Redesigning a minibinder against a glyoxalase-family protein

The target is a glyoxalase/fosfomycin resistance/dioxygenase domain-containing protein from Micromonosporaceae: MTLALWAPFEVADLAAAKAFYSSLGLPVIDSFPGGLVFGVGPSGRIELVQTPPTGHPAHAIEFPTWGEVDRLGGGSVFPRGHYGFVTADPDGNRLLIWSEARA

The starting minibinder has 83 residues: MERKKIKATVDGEEYNALYVPVGDDIEIQANVSADSREEAEEIGEKAADAVLEQIGDTAERDKNTQVFPLRGDFAVLTVRRKQ

The two are predicted to dock like this:
Amino acid sequence: MTLALWAPFEVADLAAAKAFYSSLGLPVIDSFPGGLVFGVGPSGRIELVQTPPTGHPAHAIEFPTWGEVDRLGGGSVFPRGHYGFVTADPDGNRLLIWSEARA
Amino acid sequence: MERKKIKATVDGEEYNALYVPVGDDIEIQANVSADSREEAEEIGEKAADAVLEQIGDTAERDKNTQVFPLRGDFAVLTVRRKQ
């Protein structure tokens, strides 16, 4: 039971990046100060963050509820209210496991 | 593996963190607000030091720090070596 895969990208010029991803036919589905989220089908998310890029991947998997995150080991609350933790597969590849919804 | 939920204070701001023993290492995951990856990394490393001090753990050396952006916040993972 998963909700979405998130691929964040750091972009220097948010307006230029917005134009680029919009030109691919992707809809903006959310925004926040300094960032945008594009939908990629029902369960893909591209998050743009306006900051000088470093090029490091930082994938995340969104789950429907905090309960799902707790079942996978349990997280803690981010300042904006997200709930999650970083895990690793047997080879050490890191993933952020998170949710927005208490229930 | 037993993880602990700990609050870390960095420059007067309180952040939620996880203290996670993994073999010979300690993983500390701080959930922070910042205006950039570089700022988040700095806060997270300070948060890791604060967590170790609160627990009384004397881990000596960072191995690396990874930063995971999430909708205006960041999860900052630091790895420290147990004494």

The site spans several target strands and their neighboring loops. It offers aromatic side chains (W6, F32, F78, H82, W98), charged ones (E10, R94), and backbone groups available for hydrogen bonding. All structures and binding changes described here are computed, not measured. Each design is made from, and compared with, the best so far, called the reference.

1. The verdict on R71I is improved predicted binding. In a binder loop, R71 lies against target W6, H82 and W98 and forms salt bridges with D30 and E100. Isoleucine gives up those bridges and a backbone hydrogen bond to H82, but keeps the aromatic contacts and adds target F32. This patch seems to suit a branched hydrophobic side chain better than a charged one. The design becomes the reference.

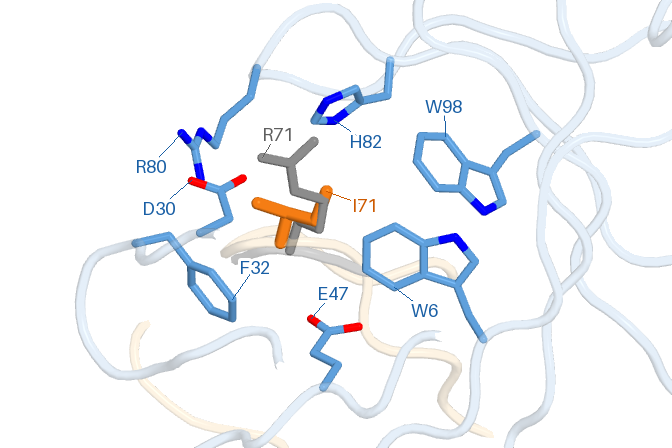
R71I beside target W6, F32, H82 and W98, with the old side chain gray, the new one orange and target residues blue. These views use one predicted model apiece and draw its polar contacts as dashes; the text goes by what most predictions agree on, which may be fewer bonds.

2. As a result of I71K, predicted affinity decreases. Lysine restores the salt bridges to target D30 and E100 but loses contact with W98. Both cationic residues trail isoleucine, suggesting that ion pairs do not repay the cost of bringing a charge among these rings. I71 stays.

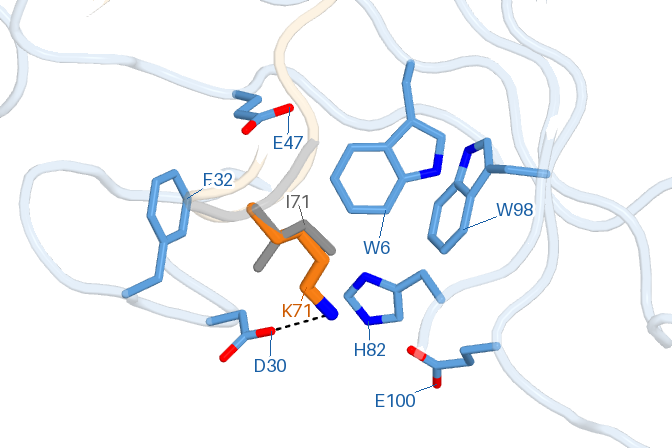
I71K with target D30, W98 and E100.

3. Owing to E27R, the modelled complex weakens. E27, on binder strand 3, pairs with target R94, whereas arginine only grazes target A88. Trading a salt bridge for a like charge probably explains the decline, and E27 is retained.

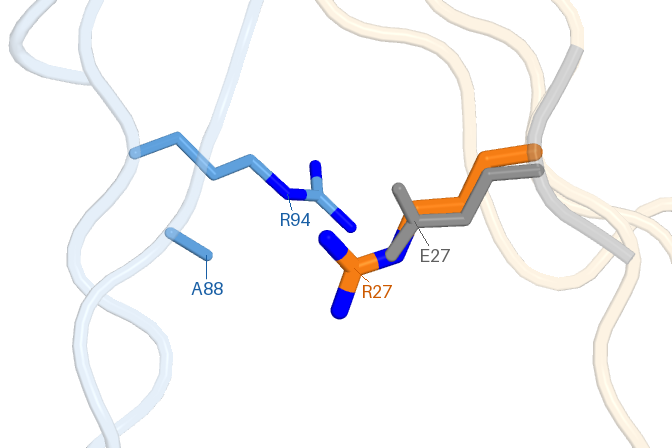
E27R with target A88 and R94.

4. With E27L, predicted binding goes down sharply. Leucine also forfeits the bridge to target R94 and finds no lasting partner. Both replacements point to the value of the negative charge, which is kept, although the contacts leave unclear why leucine fares worse than arginine.

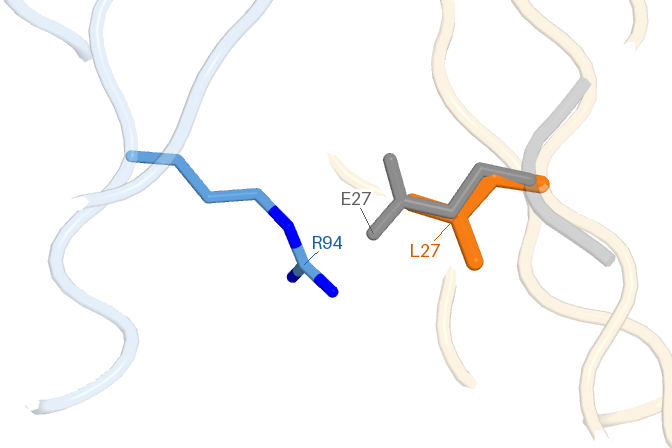
E27L with target R94.

5. The verdict on P69K is greatly reduced binding in the prediction. P69, on binder strand 4, rests against target P8 and V49; lysine makes no persistent contact. The compact proline ring presumably fits this nonpolar spot better than a flexible, charged chain. Proline remains.

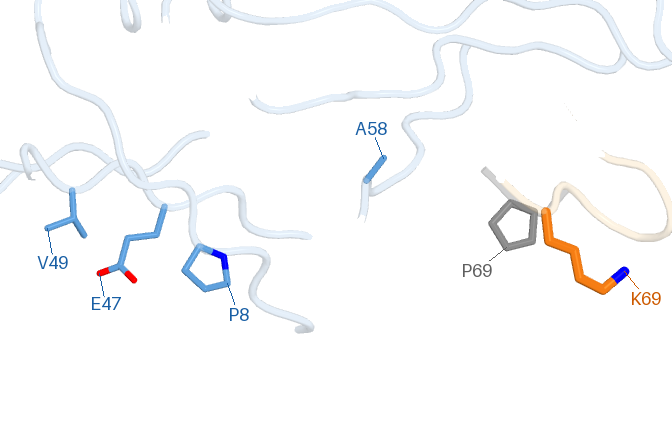
P69K with target P8, E47, V49 and A58.

6. As a result of F74L, computed affinity decreases steeply. F74, on binder strand 5, only brushes target V49 and F78, and leucine brushes F78 alone. Elsewhere, binder R37 loses its salt bridge to target E10. The direct contacts hardly explain so large a drop; the ring may instead support the binder's own structure. F74 is kept.

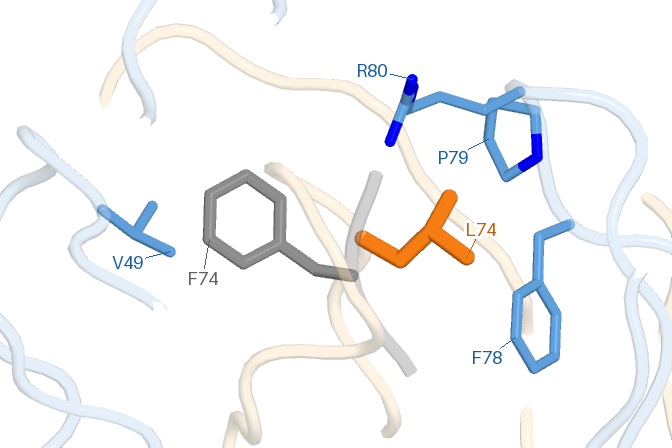
F74L with target V49, F78, P79 and R80.

7. After Y15W, the complex is predicted to stay about as stable as before. On binder strand 2, the larger ring turns a glancing contact with target P79 into fuller packing, without evident benefit. The reference keeps Y15.

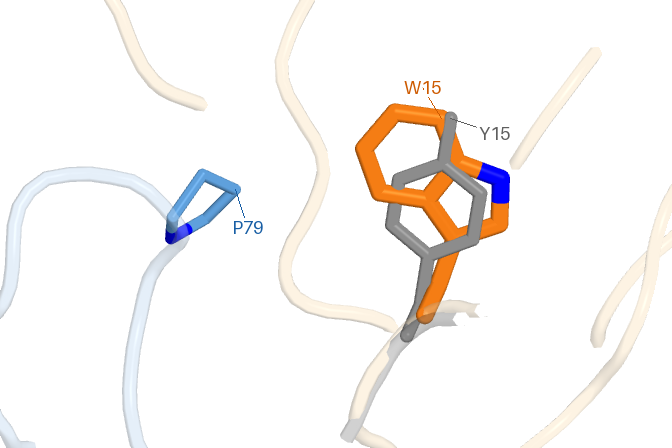
Y15W with target P79.

8. With V67Y, expected binding goes down. V67, on binder strand 4, just reaches target A58, while tyrosine hydrogen-bonds to target E10 and lies against E10 and P57. These added contacts do not account for the decline, and the replacement is dropped.

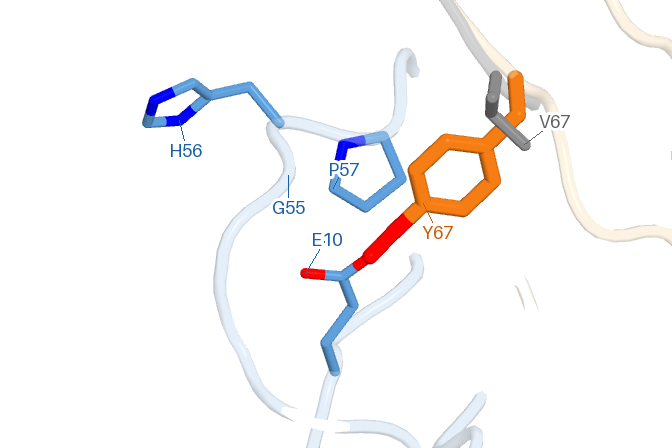
V67Y with target E10, G55, H56 and P57.

9. The verdict on L77F is reduced predicted binding. On binder strand 5, phenylalanine keeps leucine's contact with target R94 and adds V86, but binder R3 loses its hydrogen bonds to the backbone of target G73 and G74. The bulkier ring may shift how the binder sits. L77 stays.

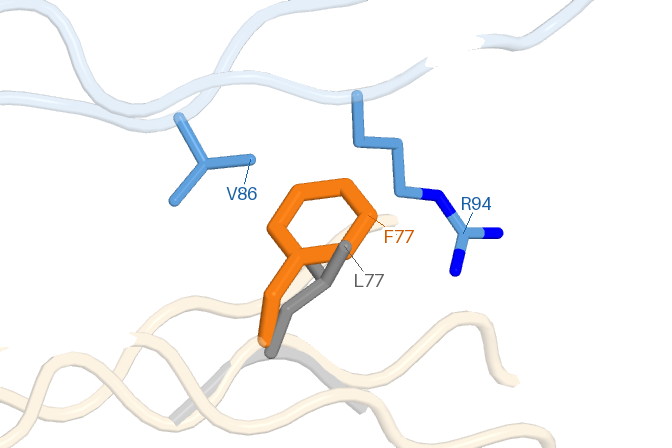
L77F with target V86 and R94.

10. Following S36N, computed affinity holds. Serine and asparagine alike merely skim target T51 from a binder loop, so there seems little to gain or lose. The reference is unchanged.

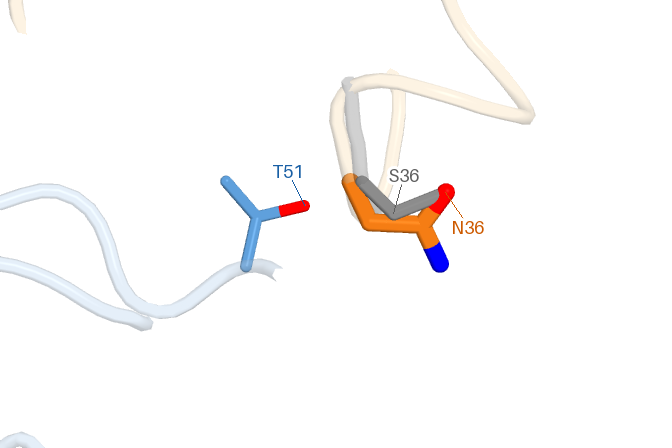
S36N with target T51.

11. After R3K, the modelled complex remains about as strong. Near the binder's N terminus, lysine preserves the hydrogen bonds to the backbone of target G73 and G74 but loses arginine's packing against G73 and F85. Either long, cationic donor apparently serves, and R3 is retained.

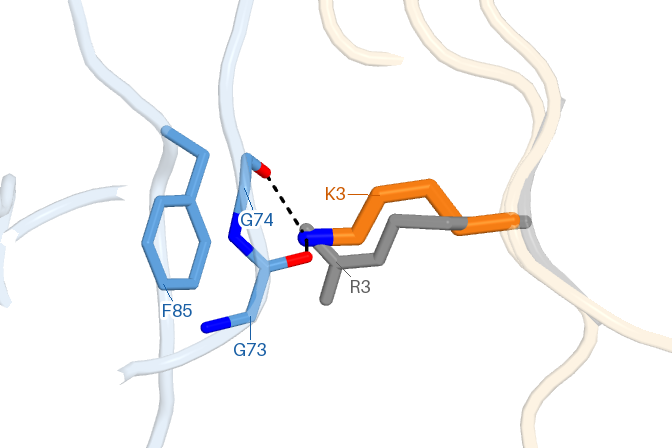
R3K with target G73, G74 and F85.

12. With F68Q, predicted binding goes up. F68, on binder strand 4, contacts target A58, V86, R94 and L96. Glutamine leaves V86 and R94, keeps A58 and L96, adds P57, and hydrogen-bonds to the A58 backbone. Its amide may satisfy a polar group that a phenyl ring can only cover. This design, carrying R71I+F68Q, becomes the reference.

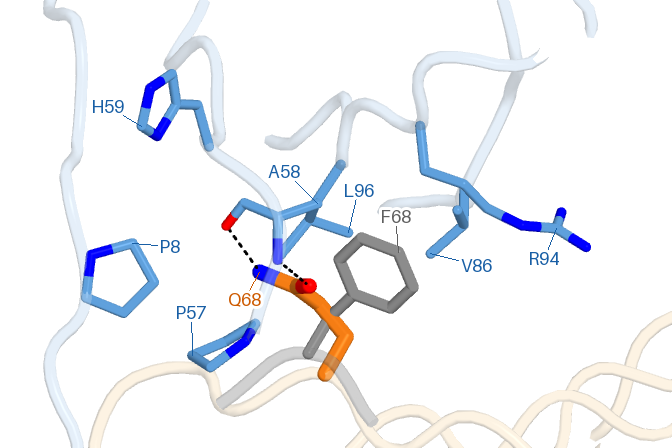
F68Q with target P57, A58, V86, R94 and L96.

13. The verdict on N16E is reduced binding in the model. On binder strand 2, glutamate keeps asparagine's hydrogen bond to the backbone of target V77 and adds contact with S76. The contacts offer no clear cause, though an unpaired charge at an interface can be costly. N16 stays.

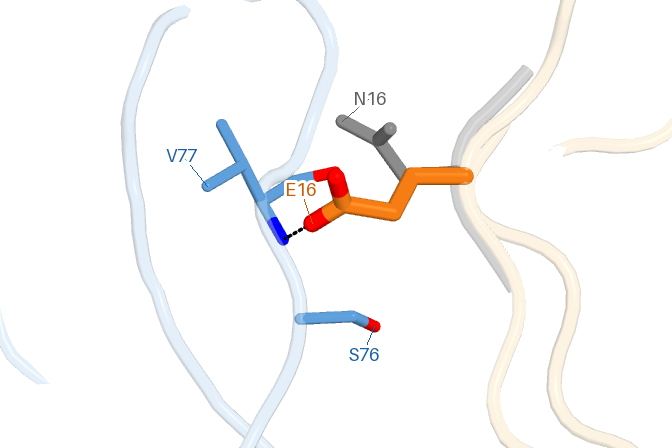
N16E with target S76 and V77.

14. As a result of N31Y+S33E, predicted affinity decreases greatly. On binder strand 3, tyrosine lies against target S76 and F78 but lacks asparagine's hydrogen bond to the S76 backbone and its contact with V77. In the following binder loop, glutamate meets target P79 as serine does. This design alone cannot separate the two effects, and neither replacement is kept.

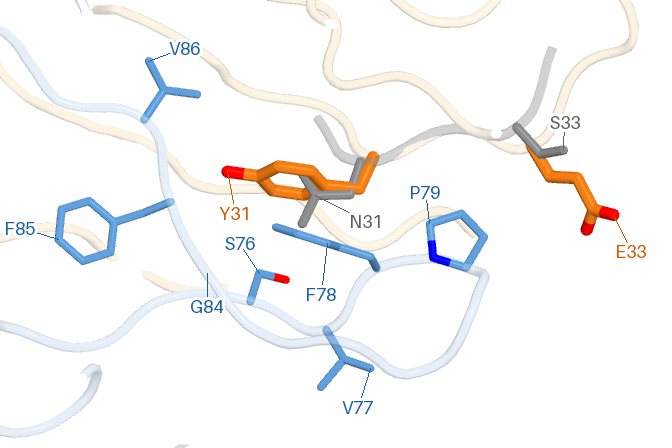
N31Y+S33E with target S76, V77, F78 and P79.

15. Owing to Q68Y, the modelled complex weakens markedly. Tyrosine contacts target A58, V86 and R94, much like the original phenylalanine, and gives up P57, L96 and the hydrogen bond to the A58 backbone. Both aromatic residues trail glutamine, supporting the inference that a slender amide suits this spot. Q68 remains.

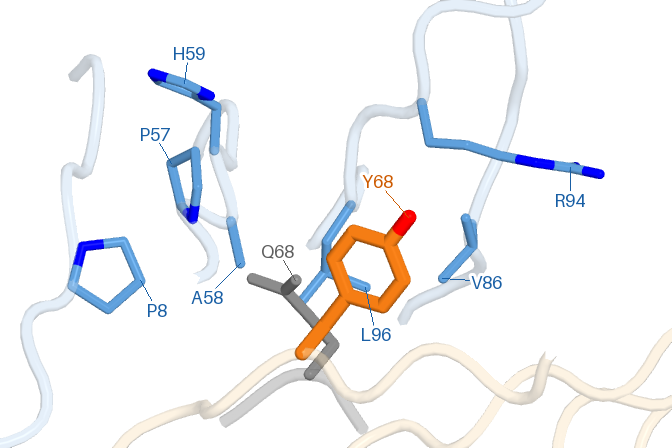
Q68Y with target P57, A58, V86, R94 and L96.

16. With N31Y alone, predicted binding goes down steeply. The hydrogen bond to the target S76 backbone and the contact with V77 disappear again. Tyrosine therefore produces a large loss without S33E, probably because its ring cannot reproduce the short amide's approach to the target strand. N31 is kept.

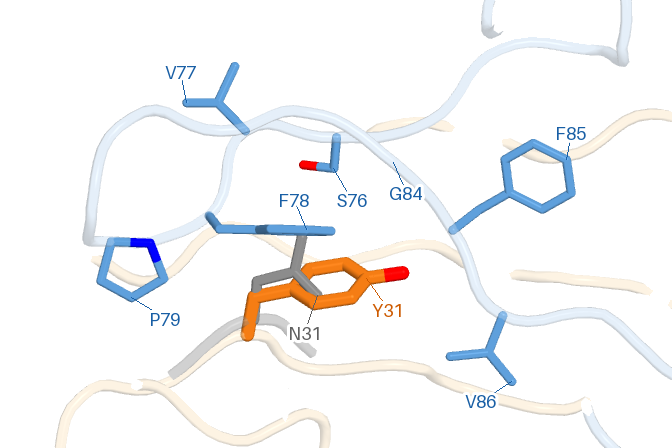
N31Y with target S76, V77 and F78.

17. The verdict on M1P+D62S is improved predicted binding. Both positions lie in binder loops and have no sustained target contact before or after. Elsewhere, binder R3 and Q66 gain hydrogen bonds to the backbone of target V86 and H56, respectively. The effect is presumably indirect and cannot be assigned to either replacement. Both are carried forward.

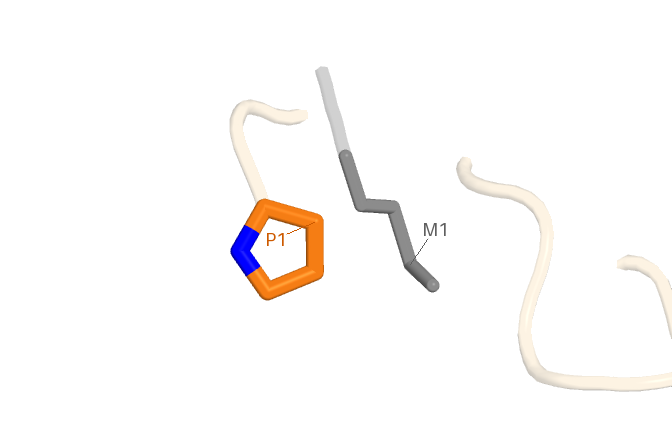
M1P, with no target residue close enough to be drawn.

The best design combines M1P+D62S+F68Q+R71I and is predicted to bind far better than the starting minibinder.

Its sequence is: PERKKIKATVDGEEYNALYVPVGDDIEIQANVSADSREEAEEIGEKAADAVLEQIGDTAERSKNTQVQPLIGDFAVLTVRRKQ

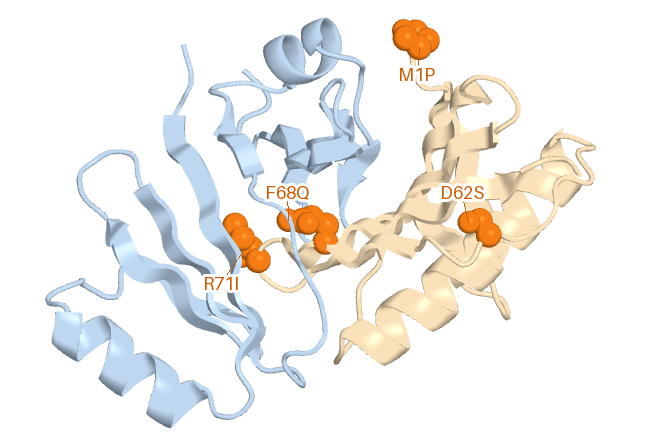
The final complex, with the target pale blue, the binder pale orange and side chains that differ from the start shown as orange spheres.

Against this target, the predictions favor a binder that matches nonpolar patches with compact hydrophobic residues and exposed backbone with amides. Binder position 71 does best with isoleucine among target W6, F32, H82 and W98, and position 69 with proline against target P8 and V49. Binder Q68 and N31 supply amides to the backbone of target A58 and S76, while binder E27 supplies the negative charge for target R94. Binder F74 is favored despite little direct contact, as is the pair P1 and S62, whereas positions 3, 15 and 36 tolerate the conservative replacements tried.

The predictions disfavor positive charge at binder positions 27, 69 and 71, leucine at 27 or 74, glutamate at 16, and aromatic rings at 31, 67, 68 and 77, even where a ring adds contacts.